Nanobody design against a bacterial Roadblock/LAMTOR2 domain-containing protein

Target sequence: MTDLNALLKLKGVFAAGTFSDDGKLTGYAGDLTEDAAAMAAAMCAANMHMARMQTDGFTAMSGESGWTPATGFSLAGPKFAVCVMGNTGVFARVGEASFNQIFKAMPAAK

Starting nanobody, numbered sequentially along the chain: DVQLVESGGGLVQAGGSLRVSCAASGRTSGVNTMGWFRQAPGKEREFVAAITWGSGTTYYADSVKGRFTISRDSAKNTVYLQMNSLKPEDTAVYYCAASHVVYPGQPLPESDVNYWGQGTQVTVSS

Here is the predicted structure of the unmutated complex.
Amino acid sequence: MTDLNALLKLKGVFAAGTFSDDGKLTGYAGDLTEDAAAMAAAMCAANMHMARMQTDGFTAMSGESGWTPATGFSLAGPKFAVCVMGNTGVFARVGEASFNQIFKAMPAAK
Amino acid sequence: DVQLVESGGGLVQAGGSLRVSCAASGRTSGVNTMGWFRQAPGKEREFVAAITWGSGTTYYADSVKGRFTISRDSAKNTVYLQMNSLKPEDTAVYYCAASHVVYPGQPLPESDVNYWGQGTQVTVSS
Repeated sequence: MTDLNALLKLKGVFAAGTFSDDGKLTGYAGDLTEDAAAMAAAMCAANMHMARMQTDGFTAMSGESGWTPATGFSLAGPKFAVCVMGNTGVFARVGEASFNQIFKAMPAAK
Repeated sequence: DVQLVESGGGLVQAGGSLRVSCAASGRTSGVNTMGWFRQAPGKEREFVAAITWGSGTTYYADSVKGRFTISRDSAKNTVYLQMNSLKPEDTAVYYCAASHVVYPGQPLPESDVNYWGQGTQVTVSS
């Protein structure tokens, strides 16, 4: 079970959540409404499917097995970003967060 | 940076009713669940009830279902626990709890509680 409170302690992270492979919200924490968390869960799960298609394609193109399974993605707007690894995502403030620190911390929160 | 202040505890006869309150203050943005735990003398602290701040979804321990009702006043950042049909077994210190975390369809685990109140004594005499 992901430690959502630990993720909220990361610099710049203001919300975190978990979702099923089919995009159902399984938990959330922080400064996010439940409706927003549910919508984010659906969108992030869908994008993980697209990311898996991309890494499958890169495996086929390169012959390198290191592309699979897909680990995650990030999307950044001008003020906020979402970082997803597996079935866990965080929302962070762009000027305050380090994506490297977030991606290093996300496996440990499991 | 969130303070929880309980009130409304006291002595009541078995079969009676009592309402306890918990007011939250400070940086309450991001508090998504509030609820109550209780600790009887010599026992482990146990979950009683919780309510989610957004949807108002409630959860109750089996021992209190049908007798206790949790509610909230979002304008006052306050939760209430209405305790009816009280039994001597309900005697405990009742602690207000607040958490940043919601698990849809599940109660509030004690390990996810971020903020605790000081507790209010409820005593049910027979």

All structures and binding effects described here come from computation, not from experiment.

Step 1. Changing binder Tyr103, in CDR3, to Phe reduces predicted binding relative to the starting design, which is the initial template. Tyr rests against target Gly27, and Phe keeps that contact while also reaching Met1 and Leu4. The extra packing does not explain the result, though the lost hydroxyl may mean that a polar tip suits this site.

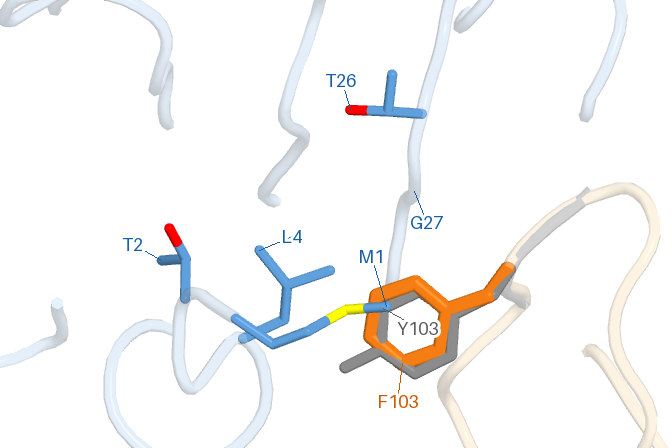
Tyr103 to Phe near target Met1, Leu4 and Gly27, with the old side chain in gray, the new one in orange and target residues in blue. The close-ups each come from a single predicted structure, whose polar contacts are dashed; the text follows the consensus of the predictions, so the two can differ.

Step 2. Ser55 to Asp, Val102 to Phe and Tyr103 to Glu are together predicted to diminish binding sharply. In the template, Ser55 in CDR2 hydrogen bonds to target Glu34, and Val102 pairs its backbone with Tyr28 while packing against it. The variant cannot be placed reliably on the target. Repulsion between Asp55 and Glu34 is plausible, but the changes cannot be separated.

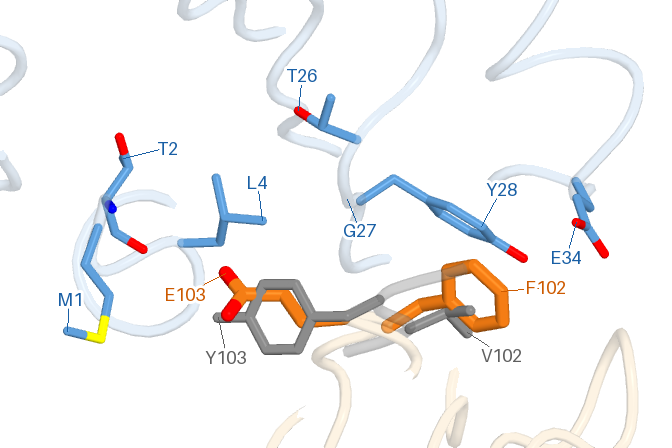
Val102 to Phe and Tyr103 to Glu, with target Gly27, Tyr28 and Glu34.

Step 3. Asp112 to Tyr, in CDR3, is predicted to be very harmful. The backbone hydrogen bond to target Asn5 survives, a negative charge near Asp3 is removed, and the new ring touches Met1. Binder Tyr103 even gains contacts with Thr2 and Leu4. These apparent gains leave the loss unexplained.

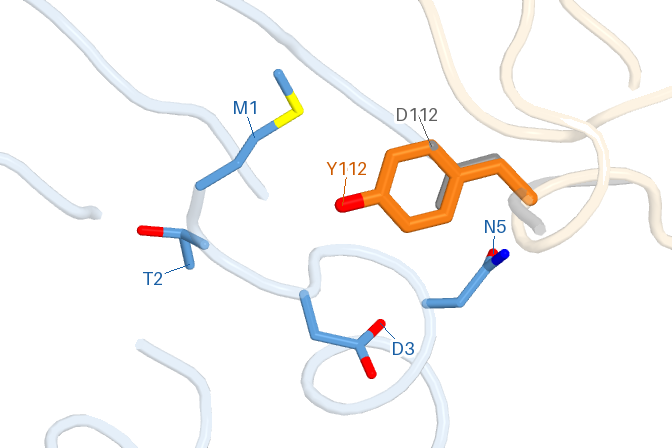
Asp112 to Tyr beside target Met1, Asp3 and Asn5.

Step 4. With Asn32 to Asp, Val102 to Thr and Tyr103 to Phe, predicted binding is greatly reduced. In the template, Asn32 in CDR1 lies against target Tyr28 and hydrogen bonds to the backbone of target Gly30. Asp lacks the amide's donor group, and Thr makes another partner of Tyr28 more polar. Either could add to the cost of Phe103, but the model gives no dependable binding mode to inspect.

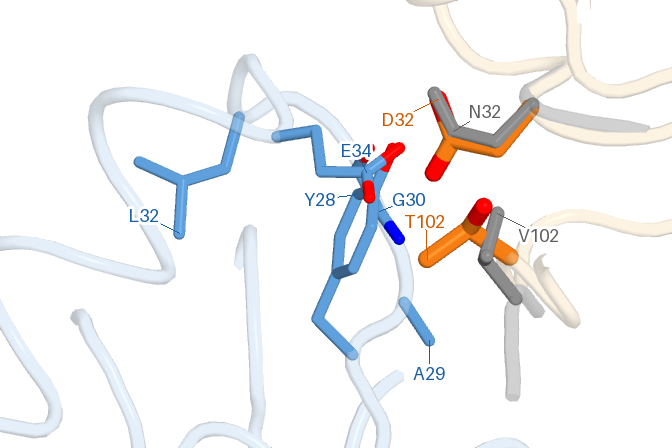
Val102 to Thr and Asn32 to Asp, overlaid on the earlier design's pose, near target Tyr28 and Gly30.

Step 5. Tyr103 to Arg is predicted to boost binding, and this variant becomes the template. The contact with target Gly27 gives way to packing on Met1 and a hydrogen bond to the Thr2 backbone. A long chain ending in donor groups seems well suited to the target's N-terminus. Binder Asp112 is also no longer close to target Asp3, but that happens with Phe103 too, so it is unlikely to be the whole explanation.

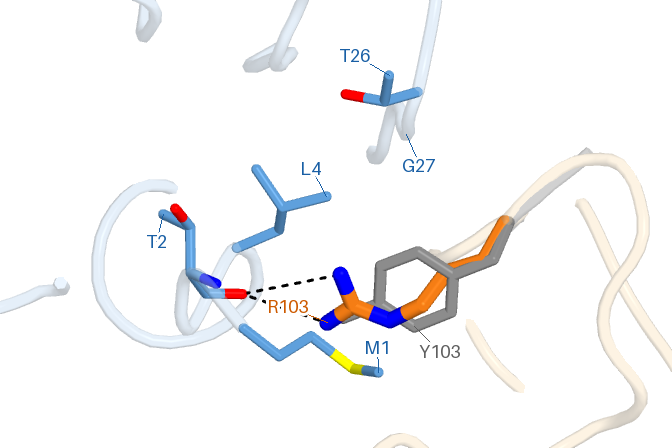
Tyr103 to Arg, with target Met1, Thr2 and Gly27.

Step 6. Combining His100 to Ser, Val101 to Phe and Ser111 to Thr, all in CDR3, strongly reduces predicted binding. In the template, His100 packs against target Leu8 and pairs its backbone with target Gly30, Val101 sits against Leu4 and Ala29, and Ser111 only grazes Asn5. No reliable complex emerges for the variant. Ser may be too short to cover Leu8, or Phe too large for the space Val fills.

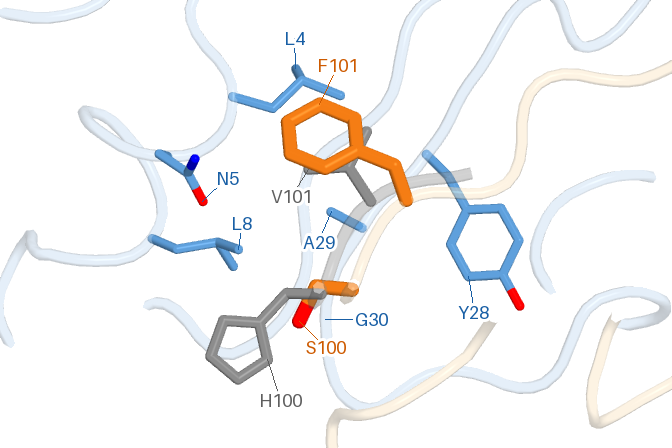
Val101 to Phe and His100 to Ser among target Leu4, Leu8, Ala29 and Gly30.

Step 7. Binder Gly30 to Ser, Ser55 to Arg and Asp112 to Glu are jointly predicted to be harmful. Ser55 by now only brushes target Glu34, whereas Arg packs against it and forms salt bridges with Glu34 and Asp35. Glu112 keeps the backbone bond to Asn5, and position 30 in CDR1 loses its faint contact with target Gly30 and Asp31. The charge pairing looks favorable, so the cost may lie with the other changes.

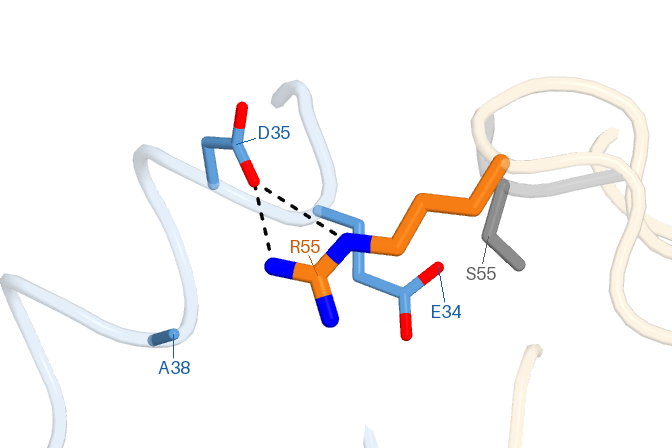
Ser55 to Arg beside target Glu34 and Asp35.

Step 8. Predicted binding is reduced when Asn32 changes to Arg. The hydrogen bond to the backbone of target Gly30 remains, but the packing against Tyr28 goes. Binder His100 also loses its hold on target Leu8 and Gly30, which suggests that Asn32 helps seat the neighboring CDR3.

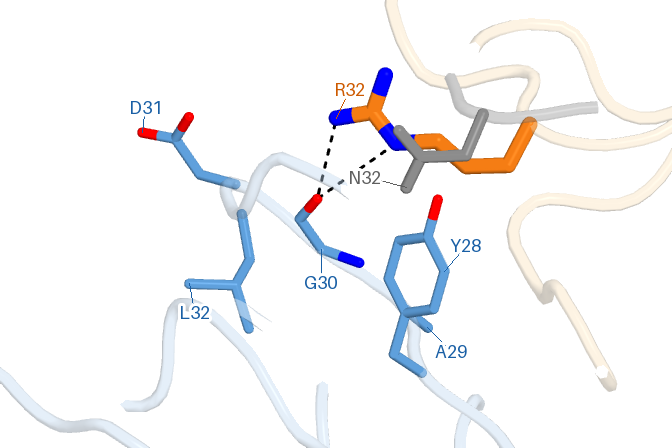
Asn32 to Arg near target Tyr28, Gly30 and Asp31.

Step 9. Ser111 to Thr leaves predicted binding essentially unchanged, and the template keeps Ser. Both residues only skim target Asn5, so the added methyl group has little to act on. The loss in step 6 therefore probably comes from position 100, position 101 or both.

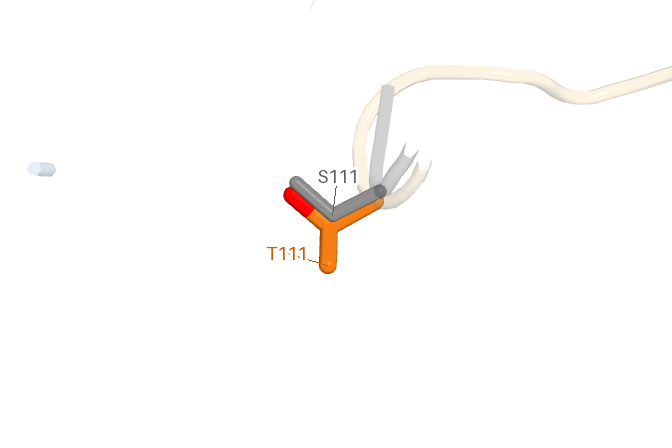
Ser111 to Thr, with no target residue close enough to be drawn.

Step 10. Asn32 to Ser is predicted to diminish binding. The shorter side chain loses both the packing on target Tyr28 and the bond to target Gly30. Binder Pro104 gains contact with Leu25, but His100 again lets go of Leu8 and Gly30. With a longer and a shorter residue causing the same disturbance, Asn appears to have the reach this site needs.

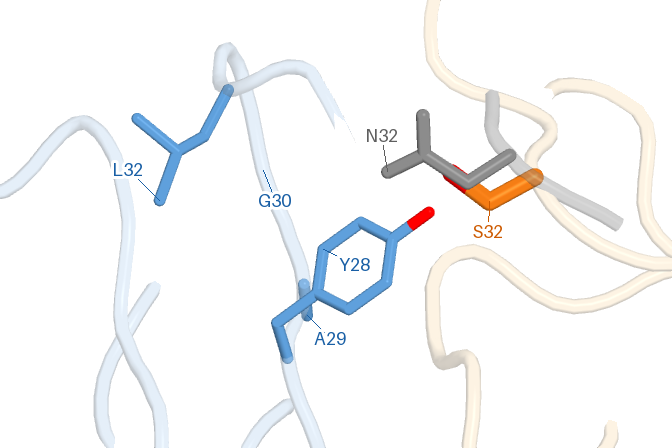
Asn32 to Ser near target Tyr28 and Gly30.

Step 11. His100 to Arg improves predicted binding and is carried into the template. Like His, Arg packs against target Leu8 and pairs its backbone with target Gly30, so the contacts alone do not show why. Its positive charge may be attracted to nearby target Asp31 while its long stem still covers Leu8.

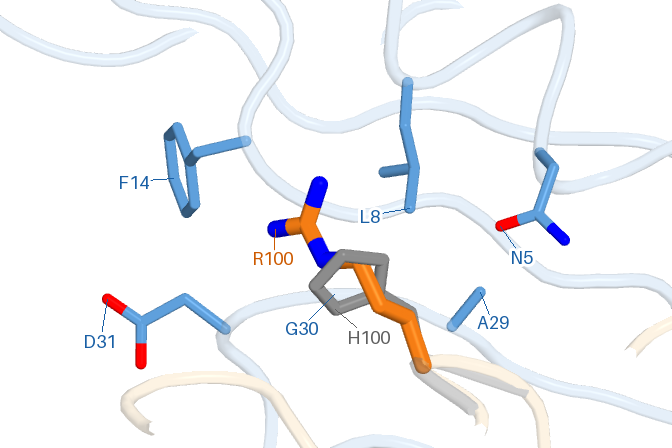
His100 to Arg, with target Leu8, Gly30 and Asp31.

Step 12. On its own, binder Gly30 to Ser is predicted to be harmful. Ser packs against target Gly30, which the glycine only grazes, but binder Asn32 loses contact with Tyr28 and Pro109 with Met1. Glycine may allow a CDR1 shape that keeps the rest of the binder seated. This change could also account for some of the loss in step 7.

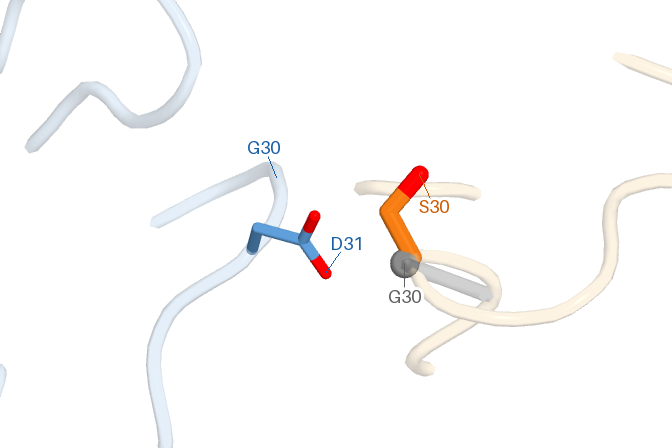
Binder Gly30 to Ser opposite target Gly30 and Asp31.

Step 13. For Asp112 to Phe, predicted binding is greatly reduced. The template has a backbone hydrogen bond from this position to target Asn5, while the variant settles into no trustworthy arrangement. Together with the Tyr result, this suggests that an aromatic ring is unsuitable here, or that Asp helps maintain the shape of CDR3.

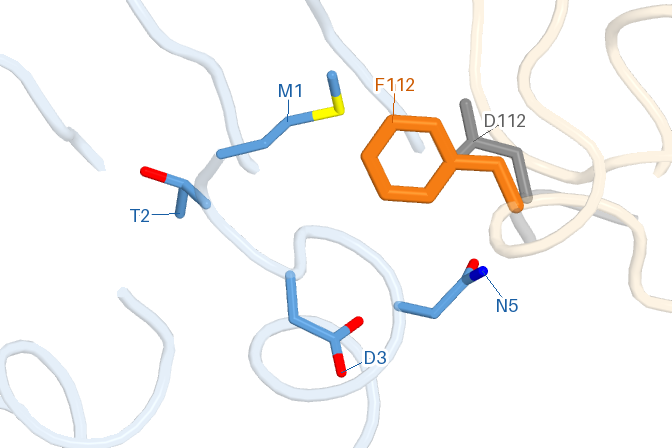
Asp112 to Phe beside target Met1, Asp3 and Asn5.

Step 14. Pro109 to Phe, in CDR3, is predicted to be helpful, and the template takes it up. Both residues pack against target Met1. The partner is the same, but a broad aromatic ring probably covers the methionine side chain better than proline does.

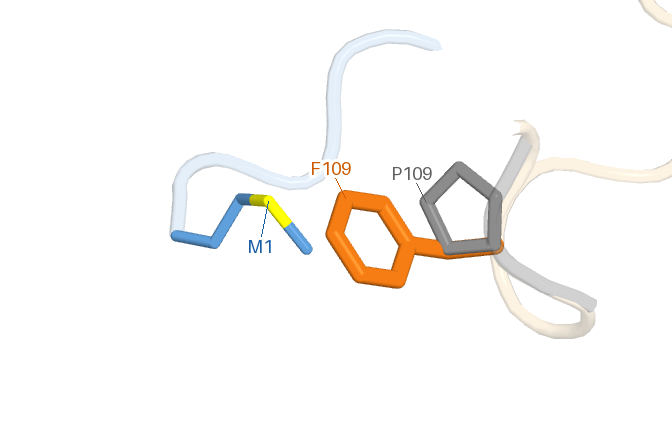
Pro109 to Phe next to target Met1.

Step 15. Thr33 to Gln, Ser55 to Arg and Pro104 to Leu together improve predicted binding, and all three enter the template. Arg55 again replaces a glancing contact with salt bridges to target Glu34 and Asp35. Leu104 keeps proline's packing on Leu25 and Thr26 and adds a backbone hydrogen bond with Thr26, plausibly because it has the amide hydrogen that proline lacks. Position 33 in CDR1 has no lasting target contact either way. The gain cannot be assigned to any one change.

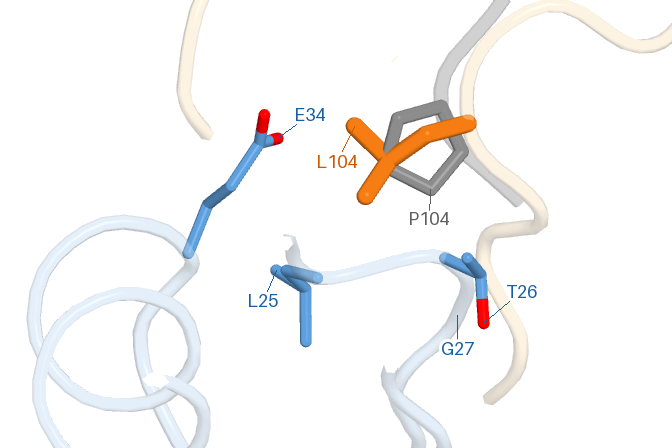
Pro104 to Leu, with target Leu25 and Thr26.

Step 16. Arg100 to Lys, Val102 to Tyr and Arg103 to Lys are, as a set, predicted to diminish binding. In this template Arg100 forms a salt bridge with target Asp31. Lys100 loses it, Lys103 loses the bond to the Thr2 backbone, and binder Phe109 comes away from Met1. Tyr102 keeps the contacts with Tyr28 and also reaches Glu34. Positive charge alone may be insufficient without arginine's reach and broad donor group, although Tyr102 could share the blame.

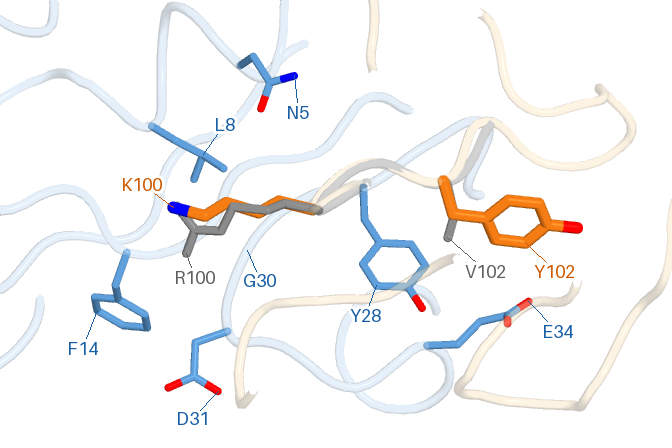
Arg100 to Lys and Val102 to Tyr, with target Leu8, Tyr28, Asp31 and Glu34.

Step 17. Changing Val102 to Pro is predicted to be very harmful. Val packs against target Tyr28 and pairs with its backbone, whereas the variant has no convincing position on the target. Proline cannot donate a backbone hydrogen bond and restricts the chain's shape, so it probably breaks the pairing with this target strand.

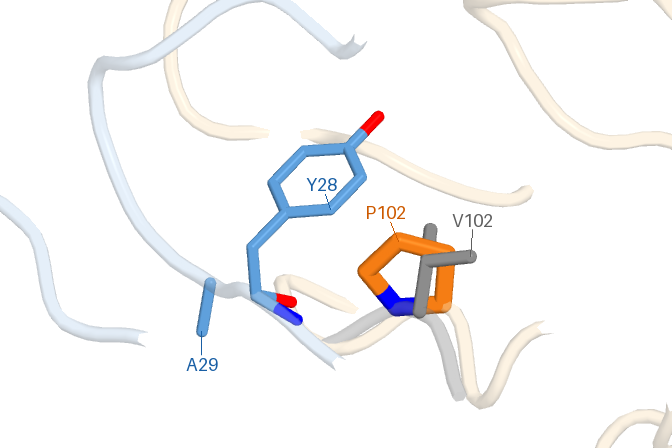
Val102 to Pro beside target Tyr28 and Ala29.

The best design overall is the template from step 15, carrying Gln33, Arg55, Arg100, Arg103, Leu104 and Phe109. Its predicted binding is greatly improved over the start, and its interface is modelled with confidence.

Final sequence: DVQLVESGGGLVQAGGSLRVSCAASGRTSGVNQMGWFRQAPGKEREFVAAITWGRGTTYYADSVKGRFTISRDSAKNTVYLQMNSLKPEDTAVYYCAASRVVRLGQPLFESDVNYWGQGTQVTVSS

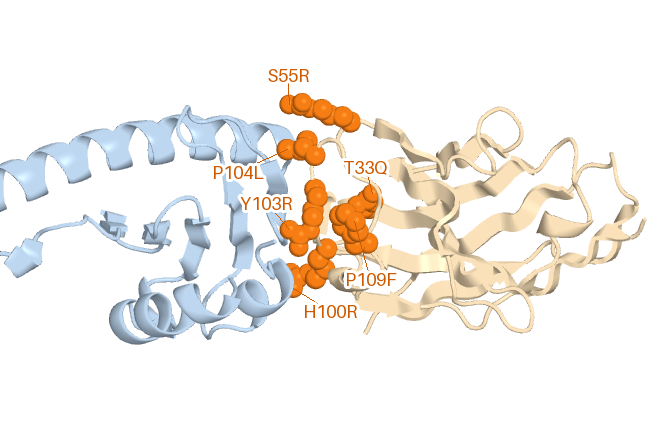
The whole final complex, with the target in pale blue, the binder in pale orange and side chains that differ from the start as orange spheres.

Against this target, the predictions favor a CDR3 that runs along the strand from Thr26 to Ala29 and the adjoining loop, with binder positions 100, 102 and 104 pairing backbone to backbone with target Gly30, Tyr28 and Thr26. Compact Val side chains at 101 and 102 serve target Leu4, Ala29 and Tyr28, while Phe109 covers Met1. Arg is favored at 100, over target Leu8 and beside Asp31, and at 103, where it reaches the Thr2 backbone. Arg55 facing target Glu34 and Asp35, and Leu104 against Leu25, also fit, although their support comes from a combined change. Binder Asn32 and Gly30 are worth keeping in CDR1, as are Asp112 and Asn114, which hydrogen bond to target Asn5.

The predictions argue against proline at 102, aromatic residues at 112, Phe at 103, Ser at 30 and either Arg or Ser at 32. From combined changes only, they also caution against Lys in place of Arg100 and Arg103, and against a negative charge facing target Glu34. Added packing is a poor guide by itself, since several variants gain contacts while their predicted binding falls.